The starting design was a 68-residue minibinder, with two helices and a C-terminal loop, directed at a putative acetyltransferase from Lachnospiraceae. It did not settle into any reliable position on that target. All structures, and all verdicts on whether a mutation helped or hurt binding, were computed rather than measured.

Target sequence: MDGKAVRPFQAGDLDAVMEIWLSANLQAHSFIPEEYWRENAREVRRLLPEAAVYVREEDGVPVGFIGLQGNYIAGLFVRPDRQSCGIGGELLQFAREQNSCLCLSVYKKNERALDFYLRQGFRIKAWRTDENTGEQEVSMSWRGER

Starting binder: WEPESVQQALKEFGEVLDRIMELVNKLESGKAGGLSEAELREQLRENQKEYRRLADIVKKNIFLMAAI

Modelled complex:
């Protein structure tokens, strides 16, 4: 319990969080040109401190984060070397404790994330082609009991 | 209708998905609650159209991802 916590983003986290953001996107989205993510990194770095960001840390070191905009999950990322350790589930549980329903979008080709959200009780509700990348994107939602 | 800001579009995006989920649940349960199946399907179609419009507006930087 101690030393492992989900907490609000702090300014000192920014470099670590951006490194997670870039590395996780490059790993998960190899079907999208790498420069797409690198070109967007500056904008994300500028905007991320303005969002509702929560960090999962281990002894002060960020290993994952979730970005929320109301009930929309703008992003959920785990450092590649810490994936498959339940960190994504911890971050998602944190979001569920604050929201009676949640929604998100995920590229169809990101099969690991899609399978993760399906196992977490999200259901696919709609889909479209993302005009910026040409990739199919699905939107999923989850509703808590009641 | 067009949202004037990304913040407003994000709020409406969550609301449209909530409505879609509610309509799907009504169709799957067979309990239309006073609306015909045809009326529910029309409402679903209109909300899916709105969803696609809102998705284009709100989509930008932080996308969505792998967590495992």
């Amino acid at each position: 319990m101690d030393g492992k916590a989900v907490r609000p983003f702090q300014a000192g986290d920014l470099d670590a969080v951006m490194e997670i953001w870039l590395s996780a996107n490059l790993q998960a989205h190899s079907f999208i040109p790498e420069e797409y993510w690198r070109e967007n990194a500056r904008e994300v770095r500028r905007l991320l401190p303005e969002a509702a960001v929560y960090v999962r840390e281990e002894d002060g070191v960020p290993v994952g984060f979730i970005g929320l905009q109301g009930n929309y999950i703008a992003g959920l990322f785990v450092r590649p070397d810490r994936q498959s350790c339940g960190i994504g589930g911890e971050l998602l549980q944190f979001a569920r404790e604050q929201n009676s329903c949640l929604c998100l979008s995920v590229y169809k080709k990101n099969e690991r994330a899609l399978d993760f959200y399906l196992r977490q009780g999200f259901r696919i509700k709609a889909w479209r082609t993302d005009e910026n990348t040409g990739e199919q994107e699905v939107s999923m939602s989850w509703r808590g009991e009641r | 209708w067009e949202p004037e800001s990304v913040q407003q579009a994000l709020k409406e995006f969550g609301e449209v998905l909530d409505r879609i989920m509610e309509l799907v649940n009504k169709l799957e349960s067979g309990k239309a609650g006073g609306l015909s199946e045809a009326e529910l399907r029309e409402q679903l179609r209109e909300n899916q159209k709105e969803y696609r419009r809102l998705a284009d507006i709100v989509k930008k930087n932080i996308f969505l991802m792998a967590a495992i």

Each mutant was made from, and compared with, the best binder so far, called the parent.

## Phe13Val

Judged against the parent, the Phe13Val mutant's predicted hold on the target was looser. An aromatic ring in the binder's first helix became a small branched group. Neither design had a reliable placement, so contacts could not explain the loss. Phe13 stayed.

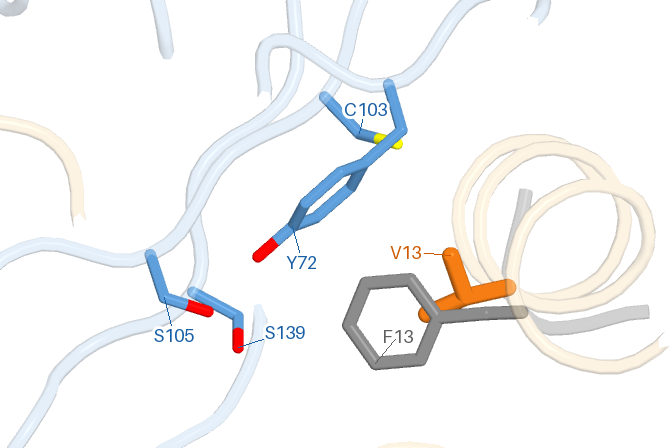
Phe13Val, with the old side chain in gray, the new one in orange, and target Tyr72, Cys103, Ser105 and Ser139 in blue. Here and below, any dashes link polar atoms that lie close in one sampled model; only those that persist from model to model count as bonds in the text.

## Ala67Lys

Ala67Lys made predicted binding essentially no different. The lysine, in the binder's C-terminal loop, found no consistent partner on the target and was not kept.

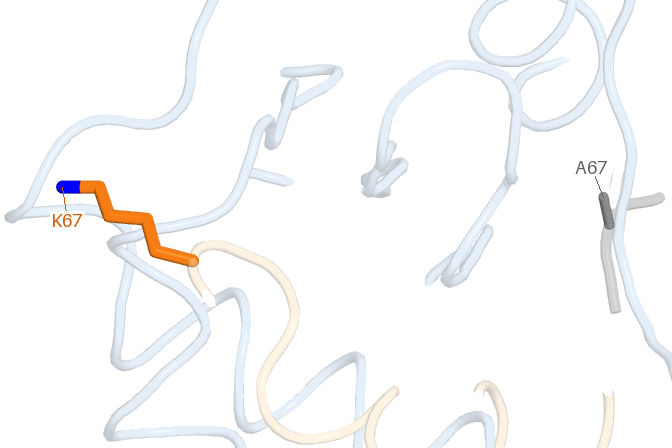
Ala67Lys, with the old binder laid onto the new pose and no target residue near enough to draw.

## Asp18Tyr and Ala55Glu

If the binder underwent Asp18Tyr and Ala55Glu, its complex was expected to form less readily. The first helix lost a negative charge and the second gained one. With neither design reliably placed, the cause remained unclear, and both mutations were dropped.

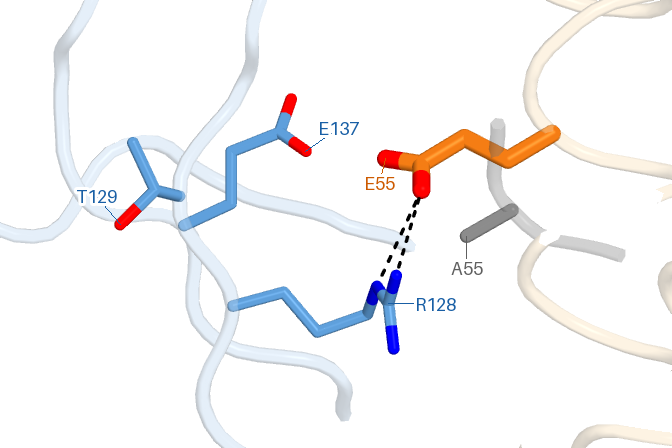
Ala55Glu beside target Arg128, Thr129 and Glu137.

## Met21Glu

Grafting Met21Glu onto the parent greatly improved its modelled grip. The previously unplaced binder now had a defined position, with Glu21 in its first helix forming salt bridges to target Arg123 and Lys125 and lying against the latter. A carboxylate probably complemented this basic patch as neutral methionine could not. This mutant became the parent.

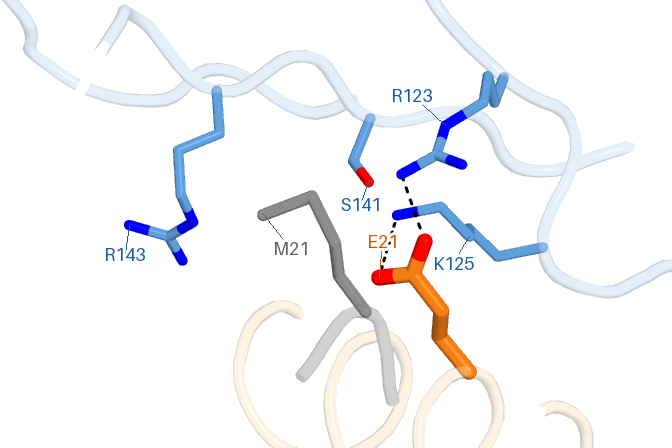
Met21Glu with target Arg123, Lys125, Ser141 and Arg143.

## Asp18Gln, Glu21Arg and Leu64Phe

Asp18Gln, Glu21Arg and Leu64Phe gave what was predicted to be a far poorer binder, and were discarded. In the parent, Asp18 paired with target Arg143, Glu21 with Arg123 and Lys125, and loop residue Leu64 touched target Ala74. The mutant had no reliable placement. Losing both acids and adding a positive charge near the basic patch was a plausible cause, though Phe64 may have contributed.

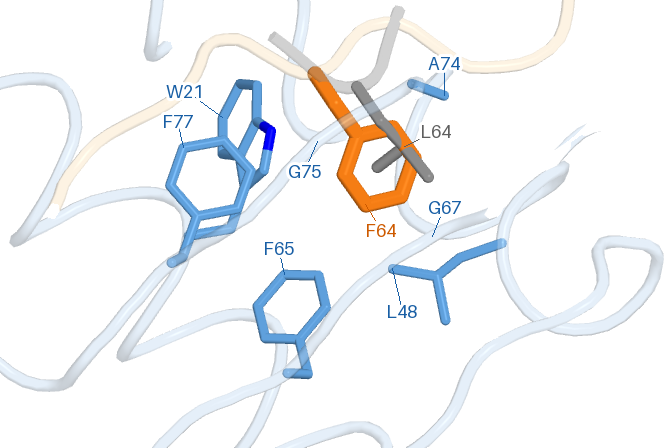
Leu64Phe among target Trp21, Leu48, Phe65, Ala74 and Phe77.

## Ala67Ser

Against the parent, the Ala67Ser mutant's computed hold was neither firmer nor looser. Binder Ala67 had rested on target Phe77 and shared a backbone hydrogen bond with Leu76. Serine only grazed target His29, Leu76, Asn110 and Tyr117, suggesting that the alanine's contacts were dispensable. The parent stood.

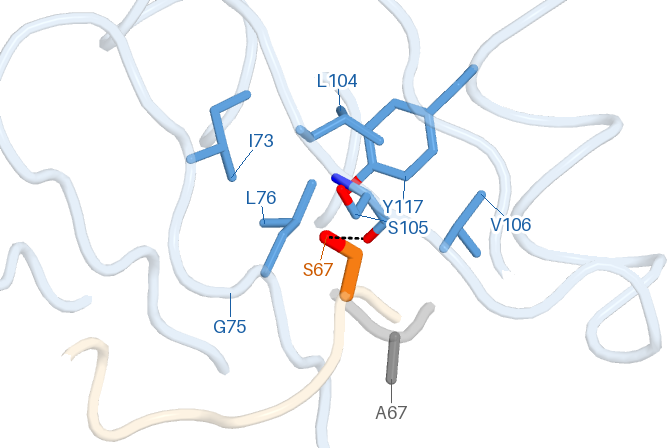
Ala67Ser near target Leu76, Ser105, Val106 and Tyr117.

## Phe13Val, Arg52Asp and Met65Ser

With Phe13Val, Arg52Asp and Met65Ser, the complex was expected to form far less readily. Binder Phe13 had packed against target Tyr72, Cys103 and Ser139, and second-helix Arg52 against target Arg128. In the binder's loop, Met65 had contacted target Trp37 and Tyr107 and bonded to the Ala74 backbone. Shortening all three side chains probably removed too much packing, as the binder lost its defined position. None was retained.

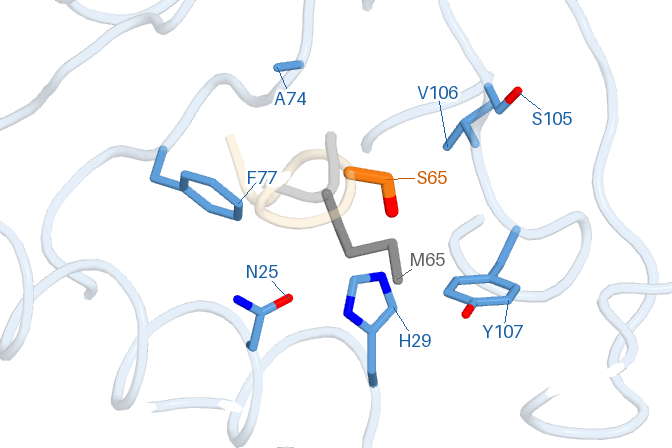
Met65Ser near target Ala74, Phe77, Ser105 and Tyr107.

## Leu17Trp, Ala67Trp and Ile68Phe

Adding Leu17Trp, Ala67Trp and Ile68Phe to the parent sharply loosened its predicted grip. First-helix Leu17 had lain against target Lys125 and Ser139, loop residue Ala67 against target Phe77, and Ile68 against target Leu76, Ala113 and Phe116. The mutant could not be reliably placed, perhaps because the larger rings did not all fit, and it was set aside.

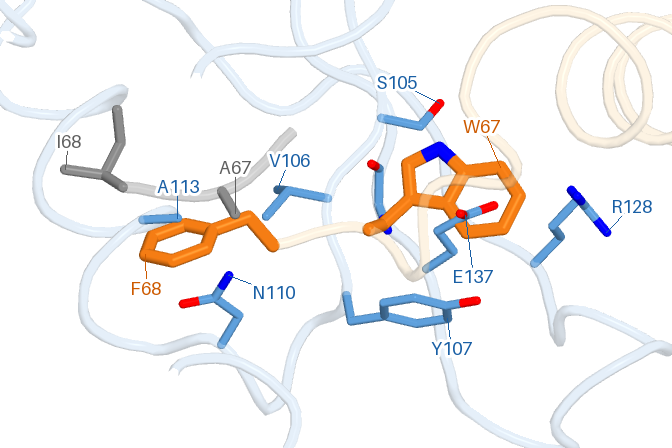
Ala67Trp and Ile68Phe laid onto the parent's pose, near target Ser105, Tyr107, Asn110 and Ala113.

## Glu2Leu, Leu10Gln and Ile62Gly

Glu2Leu, Leu10Gln and Ile62Gly yielded a binder predicted to be better, and all three were carried forward. Binder position 2 had no consistent contact before or after. In the first helix, Leu10 had packed against target Gln69 and Tyr72, whereas Gln10 lay against Gln69 and hydrogen-bonded to it. Loop residue Ile62 had contacted target Gln69, Tyr72 and Ala74, while glycine only skimmed the surface.

Nearby, binder Lys59 gained contact with target Asp130 and Glu137, and binder Phe63 exchanged target Asn40 and Glu43 for Ala51. Glycine may have let the loop settle differently, but its effect was not isolated.

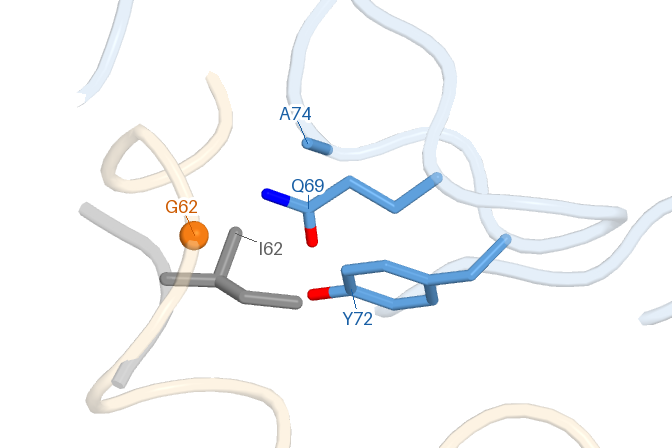
Ile62Gly beside target Gln69, Tyr72 and Ala74.

## Asp56Glu and Gly62Leu

Compared with the new parent, the mutant with Asp56Glu and Gly62Leu had a looser modelled hold and was dropped. Second-helix Glu56 preserved the aspartate's salt bridge to target Arg128 but approached the like-charged target Glu131. Binder Leu62 restored packing against target Gln69, Tyr72 and Ala74, while binder Phe63 lost target Val53. Either repulsion or renewed bulk in the loop could have been responsible.

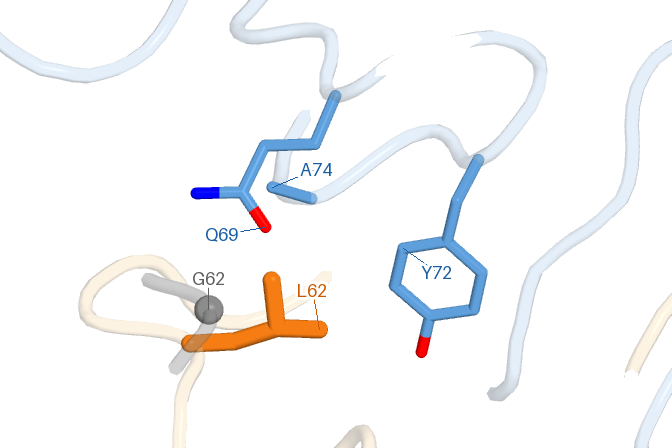
Gly62Leu beside target Gln69, Tyr72 and Ala74.

## Asp18His

Asp18His made predicted binding weaker. Binder Asp18 had formed salt bridges with target Lys125 and Arg143, whereas histidine, usually uncharged, made no lasting contact. This single mutation suggested that the basic patch favored a second acid alongside binder Glu21. Asp18 stayed.

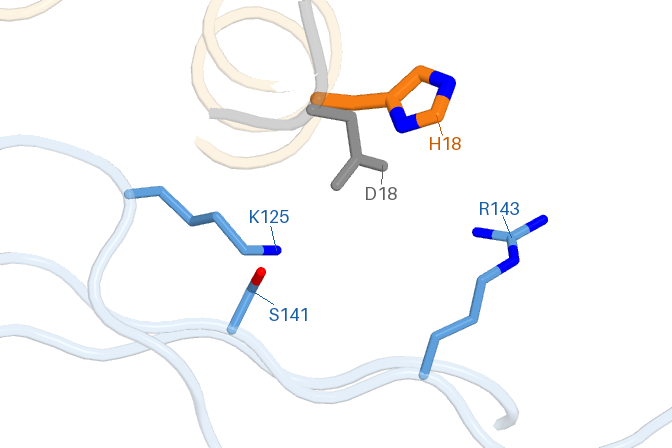
Asp18His with target Lys125, Ser141 and Arg143.

## Trp1Ser and Arg52Asn

Once the binder underwent Trp1Ser and Arg52Asn, its complex was expected to form more readily. N-terminal Trp1 had lacked a steady partner, while Ser1 made a backbone hydrogen bond to target Glu50. Binder Arg52 had pressed against target Arg128, which Asn52 hardly reached, possibly easing repulsion between positive charges.

Binder Gln48 also gained a hydrogen bond to the target Trp127 backbone, although binder Glu21 lost its bridge to Arg123. Neither mutation could be credited alone, and both entered the parent.

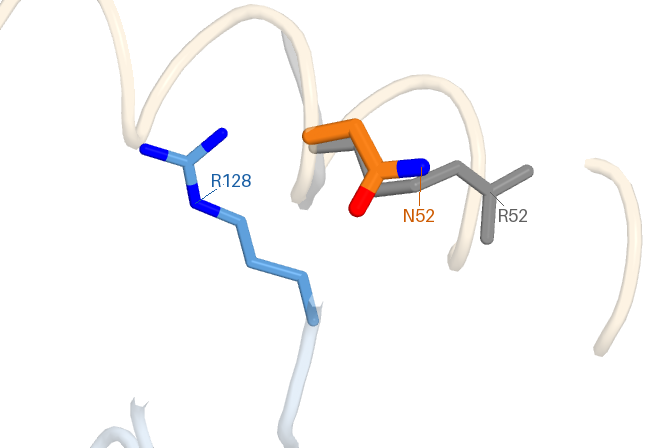
Arg52Asn beside target Arg128.

## Gln10Phe, Leu35Glu and Leu64Gly

Grafting Gln10Phe, Leu35Glu and Leu64Gly onto the parent left its computed grip about unchanged. Binder Phe10 gave up the hydrogen bond to target Gln69 but packed against both Gln69 and Tyr72. Position 35, between the binder's helices, remained without a partner. Binder Leu64 had contacted target Tyr36, Trp37, Asn40 and Val44, whereas glycine made only glancing contacts. The effects may have been small or may have cancelled, and the parent was retained.

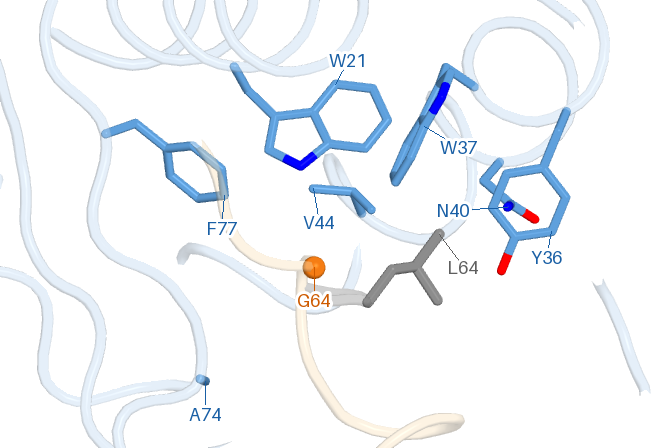
Leu64Gly near target Tyr36, Trp37, Asn40 and Val44.

## Tyr51Met and Ala67Ile

Tyr51Met and Ala67Ile produced a binder predicted to be far poorer. Second-helix Tyr51 had lain across target Ala126, Trp127, Arg128 and Ser139, hydrogen-bonding to the serine. Methionine kept only the Ala126 and Arg128 contacts. Binder Ile67 merely brushed target Phe77, where alanine had packed. Since position 67 had tolerated lysine and serine, losing the tyrosine seemed the likelier cause, though it was not tested alone. Both were rejected.

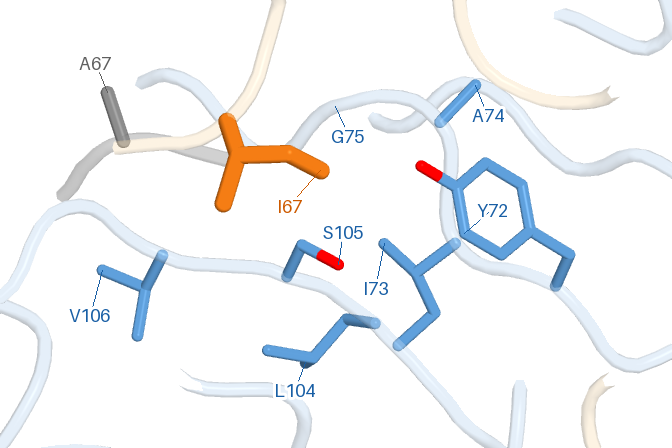
Ala67Ile near target Tyr72, Ala74, Ser105 and Val106.

## Ile20Tyr, Glu21Tyr and Gln48Val

Judged against the parent, the mutant carrying Ile20Tyr, Glu21Tyr and Gln48Val had a far looser predicted hold. Binder Ile20 had scarcely met the target, but Glu21 had paired with target Lys125, and Gln48 had bonded to the target Trp127 backbone. Removing those polar groups, perhaps with crowding from the tyrosines, could explain why no reliable placement remained. The parent stood.

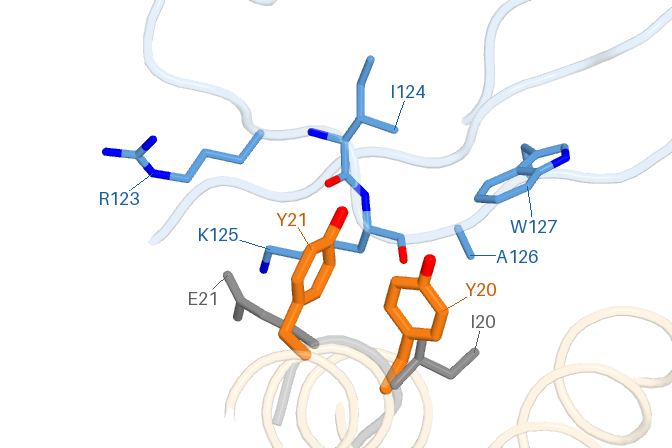
Glu21Tyr and Ile20Tyr laid onto the parent's pose, beside target Arg123, Lys125, Ala126 and Trp127.

## Met65Arg and Ala67Val

Met65Arg and Ala67Val made modelled binding weaker and were not kept. Binder Met65 had packed along target Ser105, Val106 and Tyr107. Arginine instead lay against target Trp37 and hydrogen-bonded to Tyr36 and the Ala74 backbone. Binder Val67 retained target Phe77 and added Ala28, His29 and a backbone bond to Leu76. However, binder Phe63 lost its contacts with target Trp21 and Phe65, so the rearranged loop may have given up more than it gained.

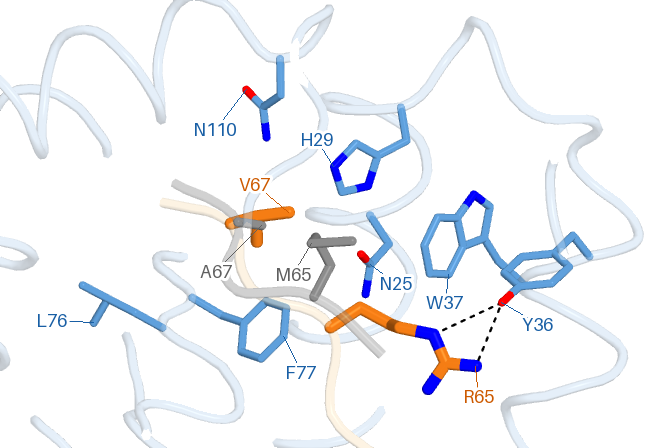
Met65Arg and Ala67Val among target His29, Tyr36, Trp37, Leu76 and Phe77.

## What the predictions favored

The best design combined Trp1Ser, Glu2Leu, Leu10Gln, Met21Glu, Arg52Asn and Ile62Gly. It had a confidently modelled interface and was predicted to bind far better than the start.

Final binder: SLPESVQQAQKEFGEVLDRIEELVNKLESGKAGGLSEAELREQLRENQKEYNRLADIVKKNGFLMAAI

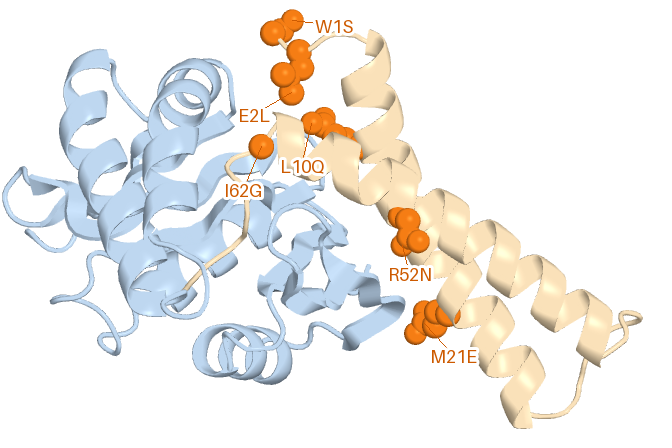
The final complex, with the target in pale blue, the binder in pale orange, and side chains that differ from the start as orange spheres.

The predictions most clearly favored acids at binder positions 18 and 21, facing the basic patch of target Arg123, Lys125 and Arg143. Single mutations supported both, and also favored phenylalanine over valine at position 13, which finally lay against target Tyr72 and Cys103.

Other preferences rested on combined mutations and modelled contacts. On the binder's helices, they pointed to an aliphatic Leu17, a hydrogen-bonding Gln48, the ring and hydroxyl of Tyr51, and a neutral residue at 52 with a short acid at 56 near target Arg128. In the binder's loop, they favored a flexible Gly62 and a hydrophobic Met65. Binder Phe63 was never mutated, but filled a largely hydrophobic pocket that included target Val44, Leu48, Val53, Phe65 and Phe77.

The predictions argued against removing the acids at 18 and 21, shrinking the aromatic residues at 13 and 51, or loading positions 17, 67 and 68 with large rings together. They also gave no reason to pursue extra loop contacts at the expense of those made by binder Phe63.